Side-chain swaps in a nanobody against a DUF6968 protein

Our target is a DUF6968 domain-containing protein: MLRIPRDDALDVIASTVLEVDGEPRIQIQLGRPRLAPDPSCWFCPYEIVDTSKARRSYAYGEDAMQALVLTLYKISVEIETCEYNEQGRLSWLGDFKDFGFPSIPIRPAL

Our starting nanobody, numbered sequentially like the target, is: ELQLVESGGGLVQAGGSLTVSCAASGFDISMALMGWSRQAPGKERELVANISHQGKTKYEDTVKGRFTISRDNAKNTLYLQMNSLKPEDTAMYYCARYIGREPSQSYWGQGTQVTVSG

Computed backbone of the complex, before any changes:
């Protein structure tokens, strides 16, 4: 039987804040990558905090570095597809297109 | 009540300099995304420069290196120093509080005219 320990605390290693309507509001908190007990793989948790609401998620990886990288891409997708961004209200230090997270490049045409 | 009042526009020769100012009231500019936009005759309004609540500045490509946005938080006033002015900089300049990336998602002043001749 697979068991994932319950973990109510996020071990935050980095964070950033995005603006909504030009004011700081969305805090993104990146947690330390950890080895999952079963199956034996790494995961990198993160939390997105909007005022009093918080949403936690993660990505898995073959090692801590891969889990971290995949989590950064996952955060980027969440930011780019969120309702605030769909409405043009989201910015990072006044940038409405670049929120400081990596994105998957568009593949070159053949 | 939110108010934005621009001043300092005028006529200037090409290659000259001009500073426009924006007095803000009804909110704290140090906690807002502020900026300048401009509209030339027959053209759409375009972003010129903005300054974030943390003081990070962004510039439209054609004004980089010539224009400087700044603020005086104690006076609740925003500035745009314009150097090496060109005739294509001729426009009505608007102080803005940006709440989104589209012009309809912003608060504007009445504007101040900048005209660059020669």
């Amino acid at each position: 039987m697979l068991r994932i320990p319950r973990d109510d605390a996020l071990d935050v290693i980095a964070s950033t804040v995005l603006e909504v309507d030009g004011e700081p509001r969305i805090q993104i908190q990146l947690g330390r990558p950890r080895l999952a007990p079963d199956p034996s793989c790494w995961f990198c948790p993160y939390e997105i905090v909007d005022t009093s609401k918080a949403r936690r998620s993660y990505a898995y990886g073959e090692d801590a570095m891969q889990a971290l990288v995949l989590t950064l891409y996952k955060i980027s997708v969440e930011i780019e597809t969120c309702e605030y961004n769909e409405q043009g209200r989201l910015s990072w230090l006044g940038d409405f297109k670049d929120f400081g997270f990596p994105s998957i490049p568009i593949r070159p045409a053949l | 009540e939110l108010q934005l009042v621009e001043s300092g526009g005028g006529l200037v020769q090409a290659g000259g300099s001009l500073t426009v100012s924006c007095a803000a009231s009804g909110f704290d500019i140090s906690m807002a995304l502020m900026g300048w936009s401009r509209q030339a005759p027959g053209k759409e309004r375009e972003l010129v420069a903005n300054i974030s609540h943390q003081g990070k500045t962004k510039y439209e490509d054609t004004v980089k290196g010539r224009f400087t946005i700044s603020r005086d938080n104690a006076k609740n006033t925003l500035y745009l120093q314009m150097n090496s002015l060109k005739p294509e900089d001729t426009a009505m300049y608007y102080c803005a509080r940006y709440i989104g990336r589209e012009p309809s998602q912003s608060y504007w002043g009445q504007g101040t005219q900048v005209t660059v001749s020669g």

Every structure and binding outcome here is a computer prediction, with nothing measured.

We begin with I99K, in the binder's CDR3 loop, where isoleucine rests against target D21. Predicted binding is stronger, so we keep the swap. Lysine packs against the same aspartate, and binder M31 gains contact with target P24. A positive charge probably suits this acidic neighbor better than a hydrocarbon does.

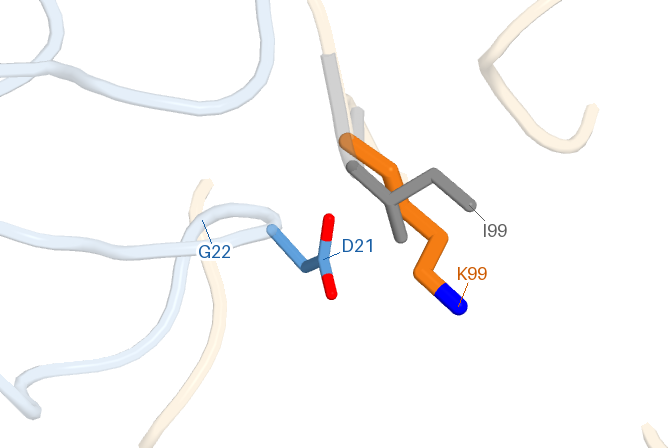
I99K beside target D21 and G22, with the old side chain gray, the new one orange and target residues blue. The close-ups each come from a single predicted structure, whose polar contacts are dashed; the text goes by what most predictions agree on, which may be fewer bonds.

Next comes K58R/Y98I. In CDR2, K58 forms a salt bridge with target D95, while Y98 in CDR3 only grazes target D21 and G22. This candidate scores above the best design so far, and both swaps carry forward. Arginine keeps the bridge and adds packing against D95, and isoleucine meets target F96. Either contact could help, but we cannot divide the credit.

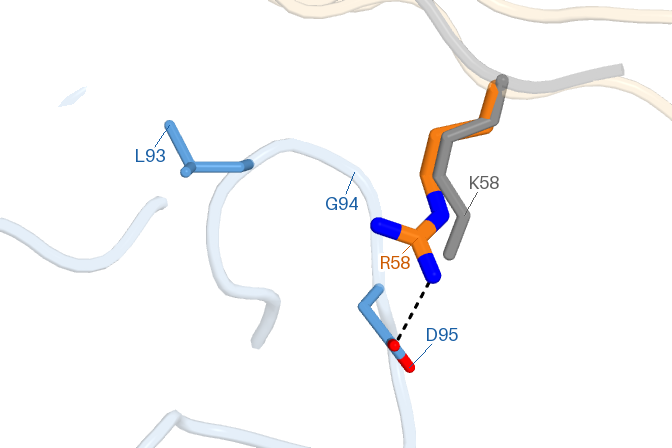
K58R beside target L93, G94 and D95.

Now consider L33N in CDR1. The leucine makes a backbone-to-backbone hydrogen bond with target G22 and nestles against G22, G94 and F96. Predicted binding is far weaker. Asparagine trades all of this for a hydrogen bond to target E19, and binder N50 loses its bond to the target's G94 backbone. A small polar group seems a poor substitute for leucine's hydrophobic packing.

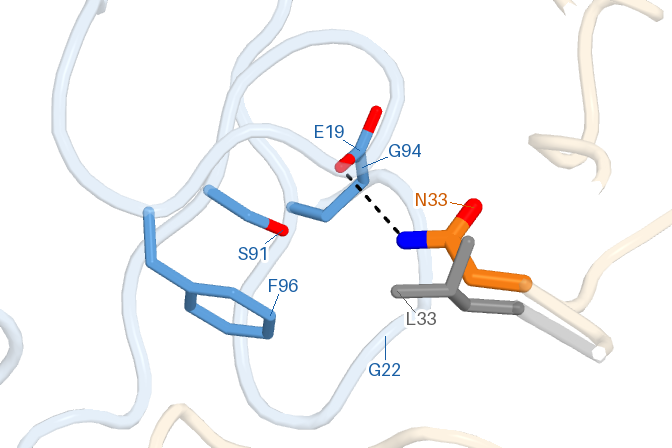
L33N among target E19, G22, G94 and F96.

L33Y/R97K changes that same leucine along with R97, a CDR3 residue salt-bridged to target E23. The pair scores far below the best design so far. Lysine retains the bridge, and tyrosine retains leucine's contacts while adding a hydrogen bond to the target's G94 backbone. However, binder N50 loses its own bond there, and binder R58 stops packing against target D95. The larger ring may disturb its neighbors, though R97K could contribute too.

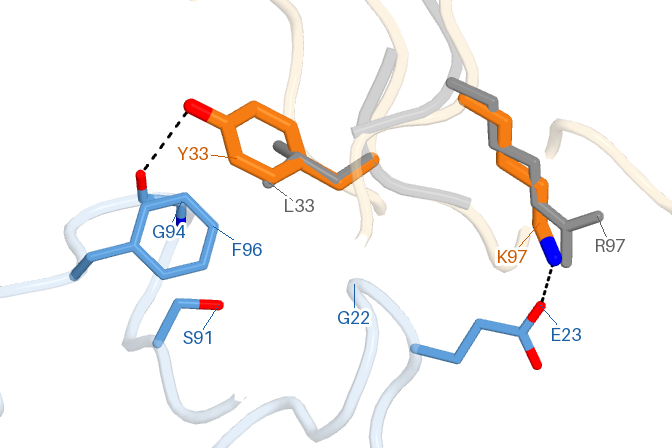
L33Y/R97K with target G22, E23, G94 and F96.

With M31I, we replace a CDR1 methionine that lies against target P24. Predicted binding is about the same, and methionine stays. Isoleucine touches target E23 instead, which suggests an even trade of modest contacts.

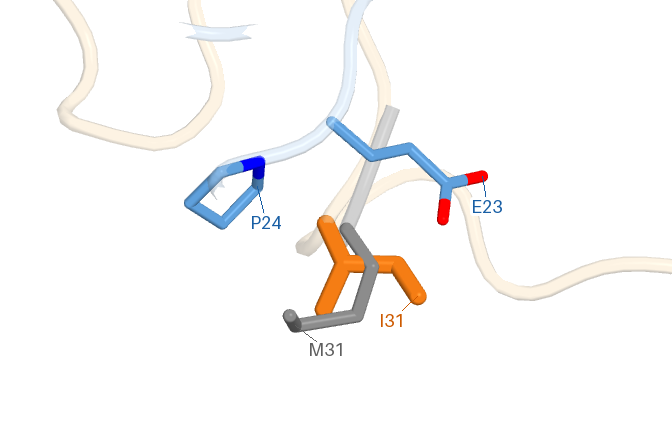
M31I beside target E23 and P24.

Our next candidate, L33V/R101K, shortens the leucine near target F96 and replaces a CDR3 arginine. R101 hydrogen-bonds to both backbone and side chain of target N85, pairs backbones with G88, and leans on G88 and F96. Here predicted binding is weaker. Valine keeps target G22 and G94 and picks up E19, but misses F96. Lysine holds G88 and F96 and touches the target's K97, but drops the N85 bonds. Either loss might be responsible.

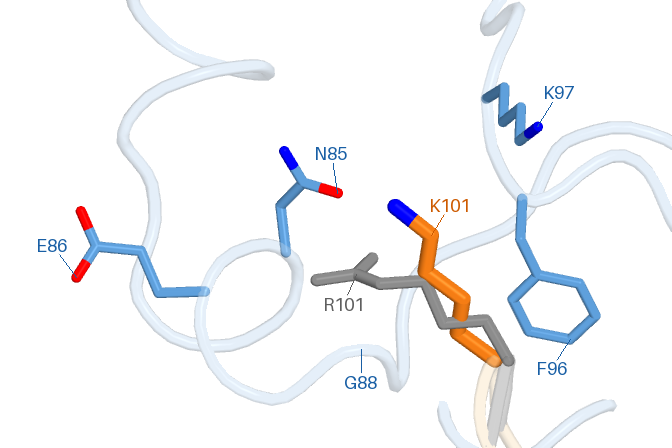
R101K among target N85, G88, F96 and K97.

What about G100Y? This CDR3 glycine makes only glancing contact with target G88, R89 and F96. The candidate scores far below the best design so far, and the binder cannot be placed reliably on the target. Perhaps there is no room for a side chain, or the loop needs a backbone shape that glycine adopts most easily.

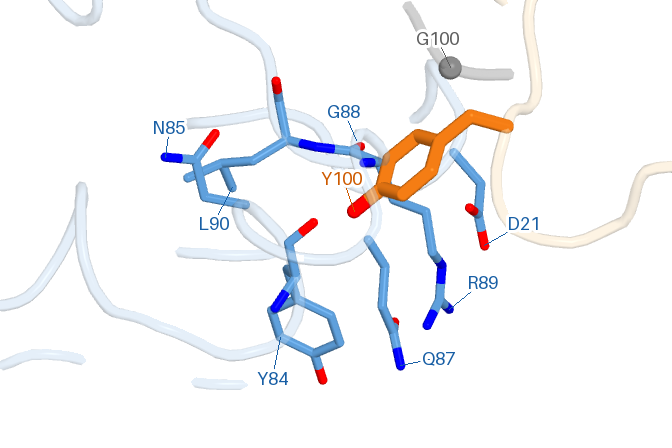
G100Y laid onto the earlier design's pose, near target D21, G88 and R89.

S52L/G100F replaces that glycine together with S52, which touches target L93 from CDR2. Predicted binding is much weaker, with no trustworthy arrangement to inspect. Phenylalanine may share tyrosine's difficulty, so we learn little about S52L itself.

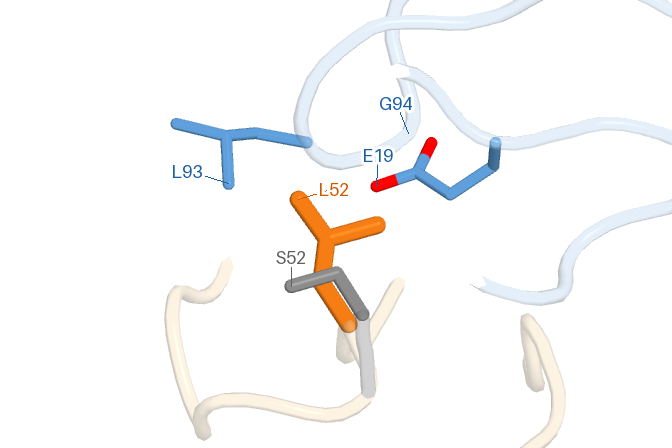
S52L laid onto the earlier design's pose, near target E19, L93 and G94.

G100W puts tryptophan where the glycine skims target G88, R89 and F96. It scores far below the best design so far, and its placement is uncertain. The large indole plausibly crowds the target's loop or distorts CDR3.

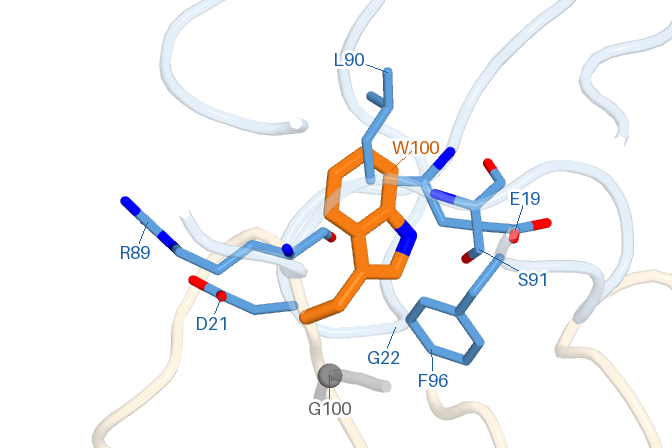
G100W overlaid on the earlier design's pose, near target R89, L90 and F96.

Back in CDR1, L33Q replaces the leucine lying against target G22, G94 and F96. The result is far weaker predicted binding. Glutamine keeps the G22 backbone bond and the packing with G94 and F96, and adds a hydrogen bond to the G94 backbone, but no longer packs against G22. Burying an amide means stripping away its water, a cost the new bond probably fails to repay.

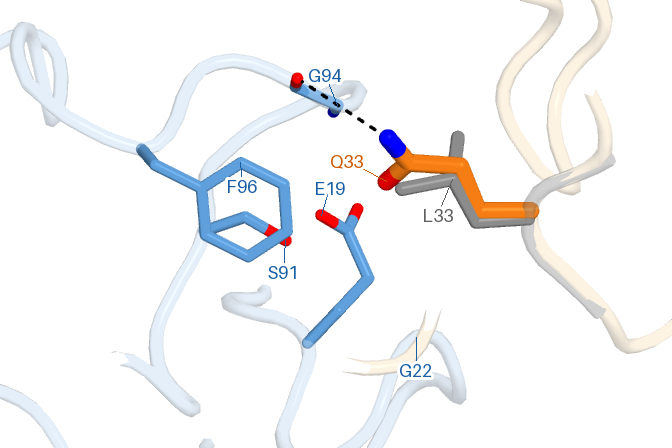
L33Q among target G22, G94 and F96.

With G100L, a branched aliphatic side chain replaces the glycine beside target G88 and R89. Predicted binding is much weaker, and no dependable binding geometry emerges. The difficulty evidently extends beyond aromatic rings, consistent with limited space or a need for glycine's flexibility.

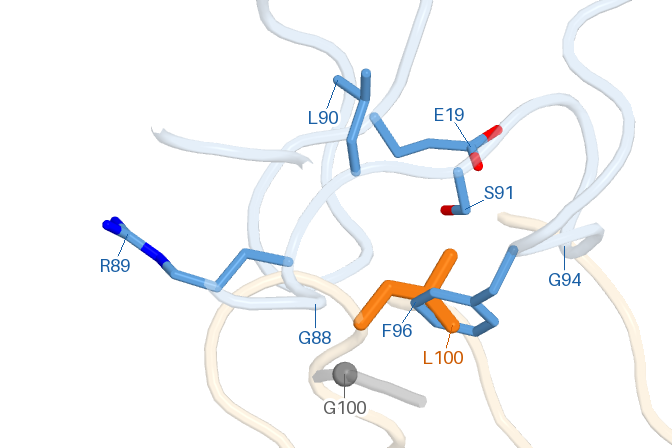
G100L overlaid on the earlier design's pose, near target G88, R89 and F96.

R101M changes only the arginine that bonds to target N85 and rests on G88 and F96. This candidate falls far below the best design so far, leaving no reliable contacts to read. Methionine is long and flexible, but its side chain has neither charge nor hydrogen-bond donors, so arginine's polar tip probably matters.

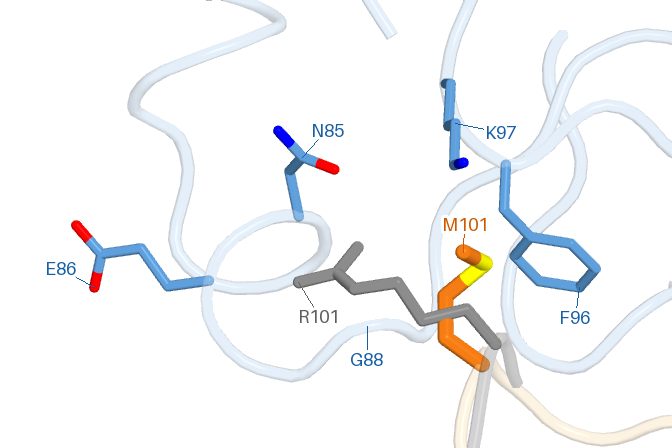
R101M laid onto the earlier design's pose, near target N85, G88 and F96.

Over in CDR2, Q54W replaces a glutamine that sits against target L93. Predicted binding is weaker. Tryptophan touches the same leucine and gains no new partner, and the contacts do not explain the decline.

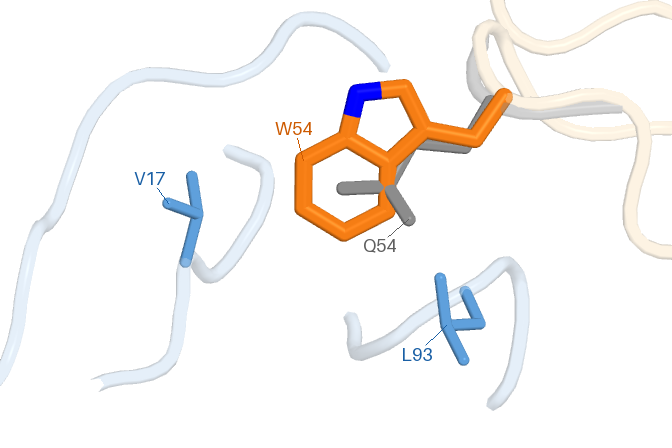
Q54W beside target V17 and L93.

K99R revisits the lysine packed against target D21. It scores about level with the best design so far, so lysine remains. Arginine keeps the packing and adds a salt bridge to D21. Perhaps a nearby positive charge already supplies most of the benefit, whichever residue carries it.

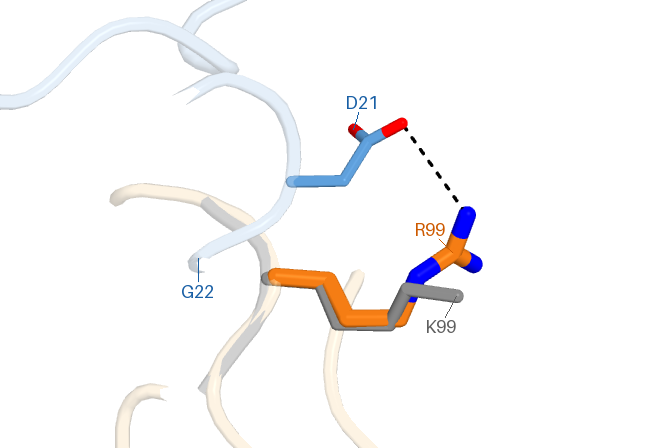
K99R beside target D21 and G22.

G100F/R101S changes two neighbors, the glycine that brushes target R89 and the arginine bonded to target N85. Predicted binding is far weaker, and the modelled complex is too uncertain to interpret. Serine probably cannot reach as arginine does, and phenylalanine may not fit, but their effects cannot be separated.

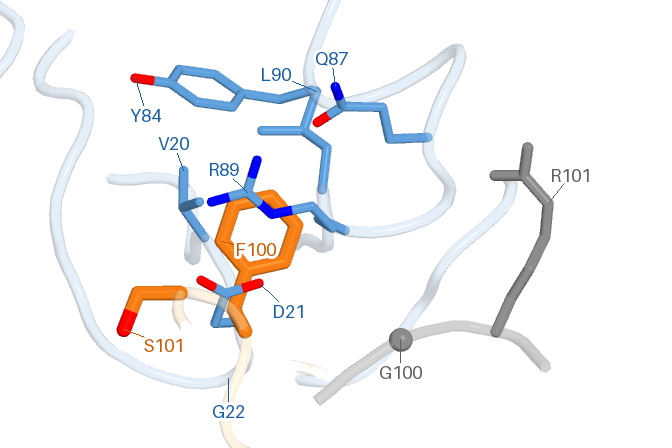
G100F/R101S overlaid on the earlier design's pose, near target D21, Q87 and R89.

In L33Y/G100A, tyrosine replaces the leucine against target G22, G94 and F96, while the glycine near target G88 gains just a methyl group. This pair scores far below the best design so far, without a credible placement. Even alanine may be too much, but L33Y also appears in an earlier low-scoring pair and could account for the drop.

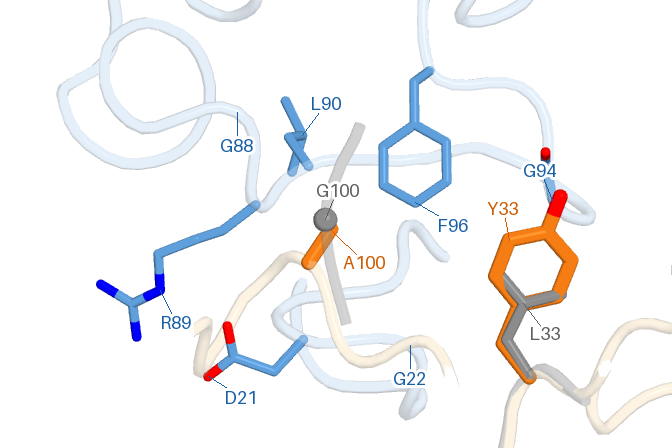
L33Y/G100A laid onto the earlier design's pose, near target G22, G88, G94 and F96.

Now take H53W in CDR2, where histidine hydrogen-bonds to target E19 and lies against E19 and P24. Predicted binding is stronger, and this becomes the best design so far. Tryptophan preserves those contacts and also reaches target V17. Its broader ring likely covers more nonpolar surface on the target's strands while still offering a hydrogen-bond donor.

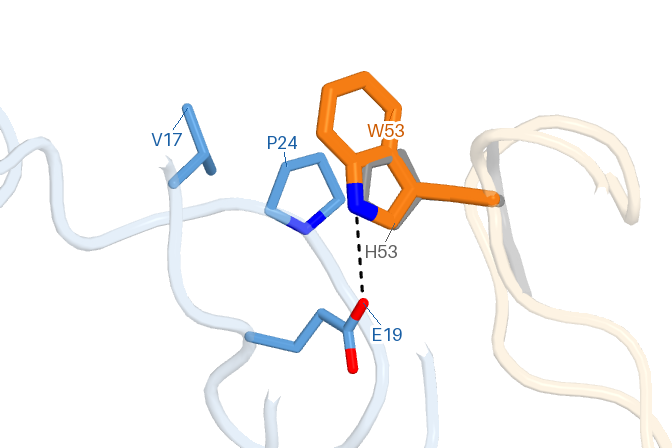
H53W with target V17, E19 and P24.

On that background, L33H replaces the leucine contacting target G22, G94 and F96. It scores far below the best design so far. Histidine makes the same contacts, but binder R58 loses its salt bridge to target D95. A flat, polar ring may sit poorly here and shift the neighboring interface.

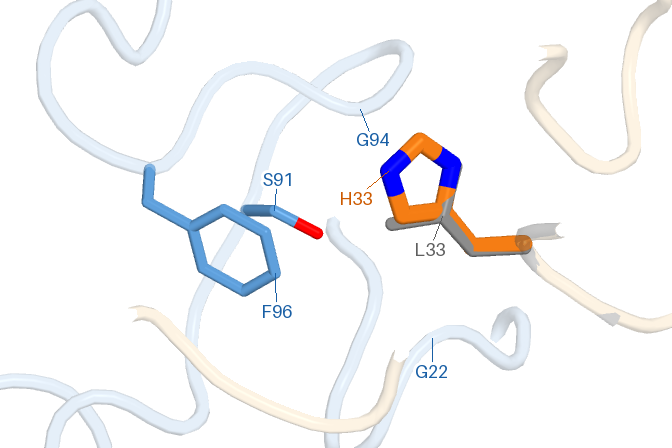
L33H among target G22, G94 and F96.

K99S/R101H replaces the lysine beside target D21 and the arginine that engages target N85, G88 and F96. Predicted binding is much weaker, and the binder's position is unresolved. Losing reach and positive charge at both sites is a plausible cause, though neither swap is tested alone.

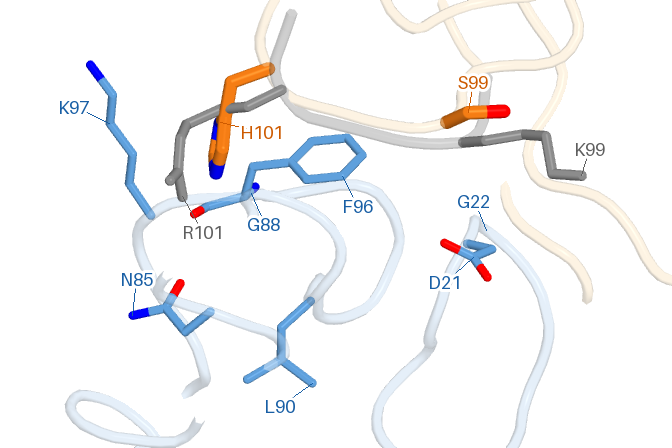
K99S/R101H overlaid on the earlier design's pose, near target D21, N85, G88 and F96.

The best design overall carries H53W/K58R/Y98I/I99K. Its predicted binding is far stronger than the starting nanobody's, and its interface is modelled with confidence.

Here is its sequence: ELQLVESGGGLVQAGGSLTVSCAASGFDISMALMGWSRQAPGKERELVANISWQGKTRYEDTVKGRFTISRDNAKNTLYLQMNSLKPEDTAMYYCARIKGREPSQSYWGQGTQVTVSG

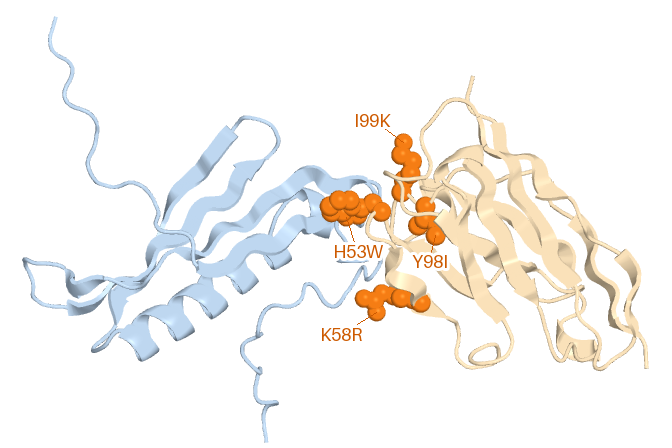
The whole final complex, with the target pale blue, the binder pale orange and the side chains of H53W/K58R/Y98I/I99K as orange spheres.

So what does this target want? The predictions favor a binder that keeps leucine at 33 against target G22, G94 and F96, glycine at 100, and arginine at 101 bonded to target N85 and G88. Around that center, they favor tryptophan at 53 across target V17, E19 and P24, and either lysine or arginine at 99 beside target D21. Arginine at 58 and isoleucine at 98 are favored as a pair, facing target D95 and F96. Binder N50 and R97 supply further polar contacts, while position 31 accepts methionine or isoleucine.

The same predictions argue against polar replacements at 33, bulky side chains at 100, removing the arginine at 101, and tryptophan at 54. An extra hydrogen bond or salt bridge is no guarantee of stronger predicted binding, so look at what each swap costs the contacts around it.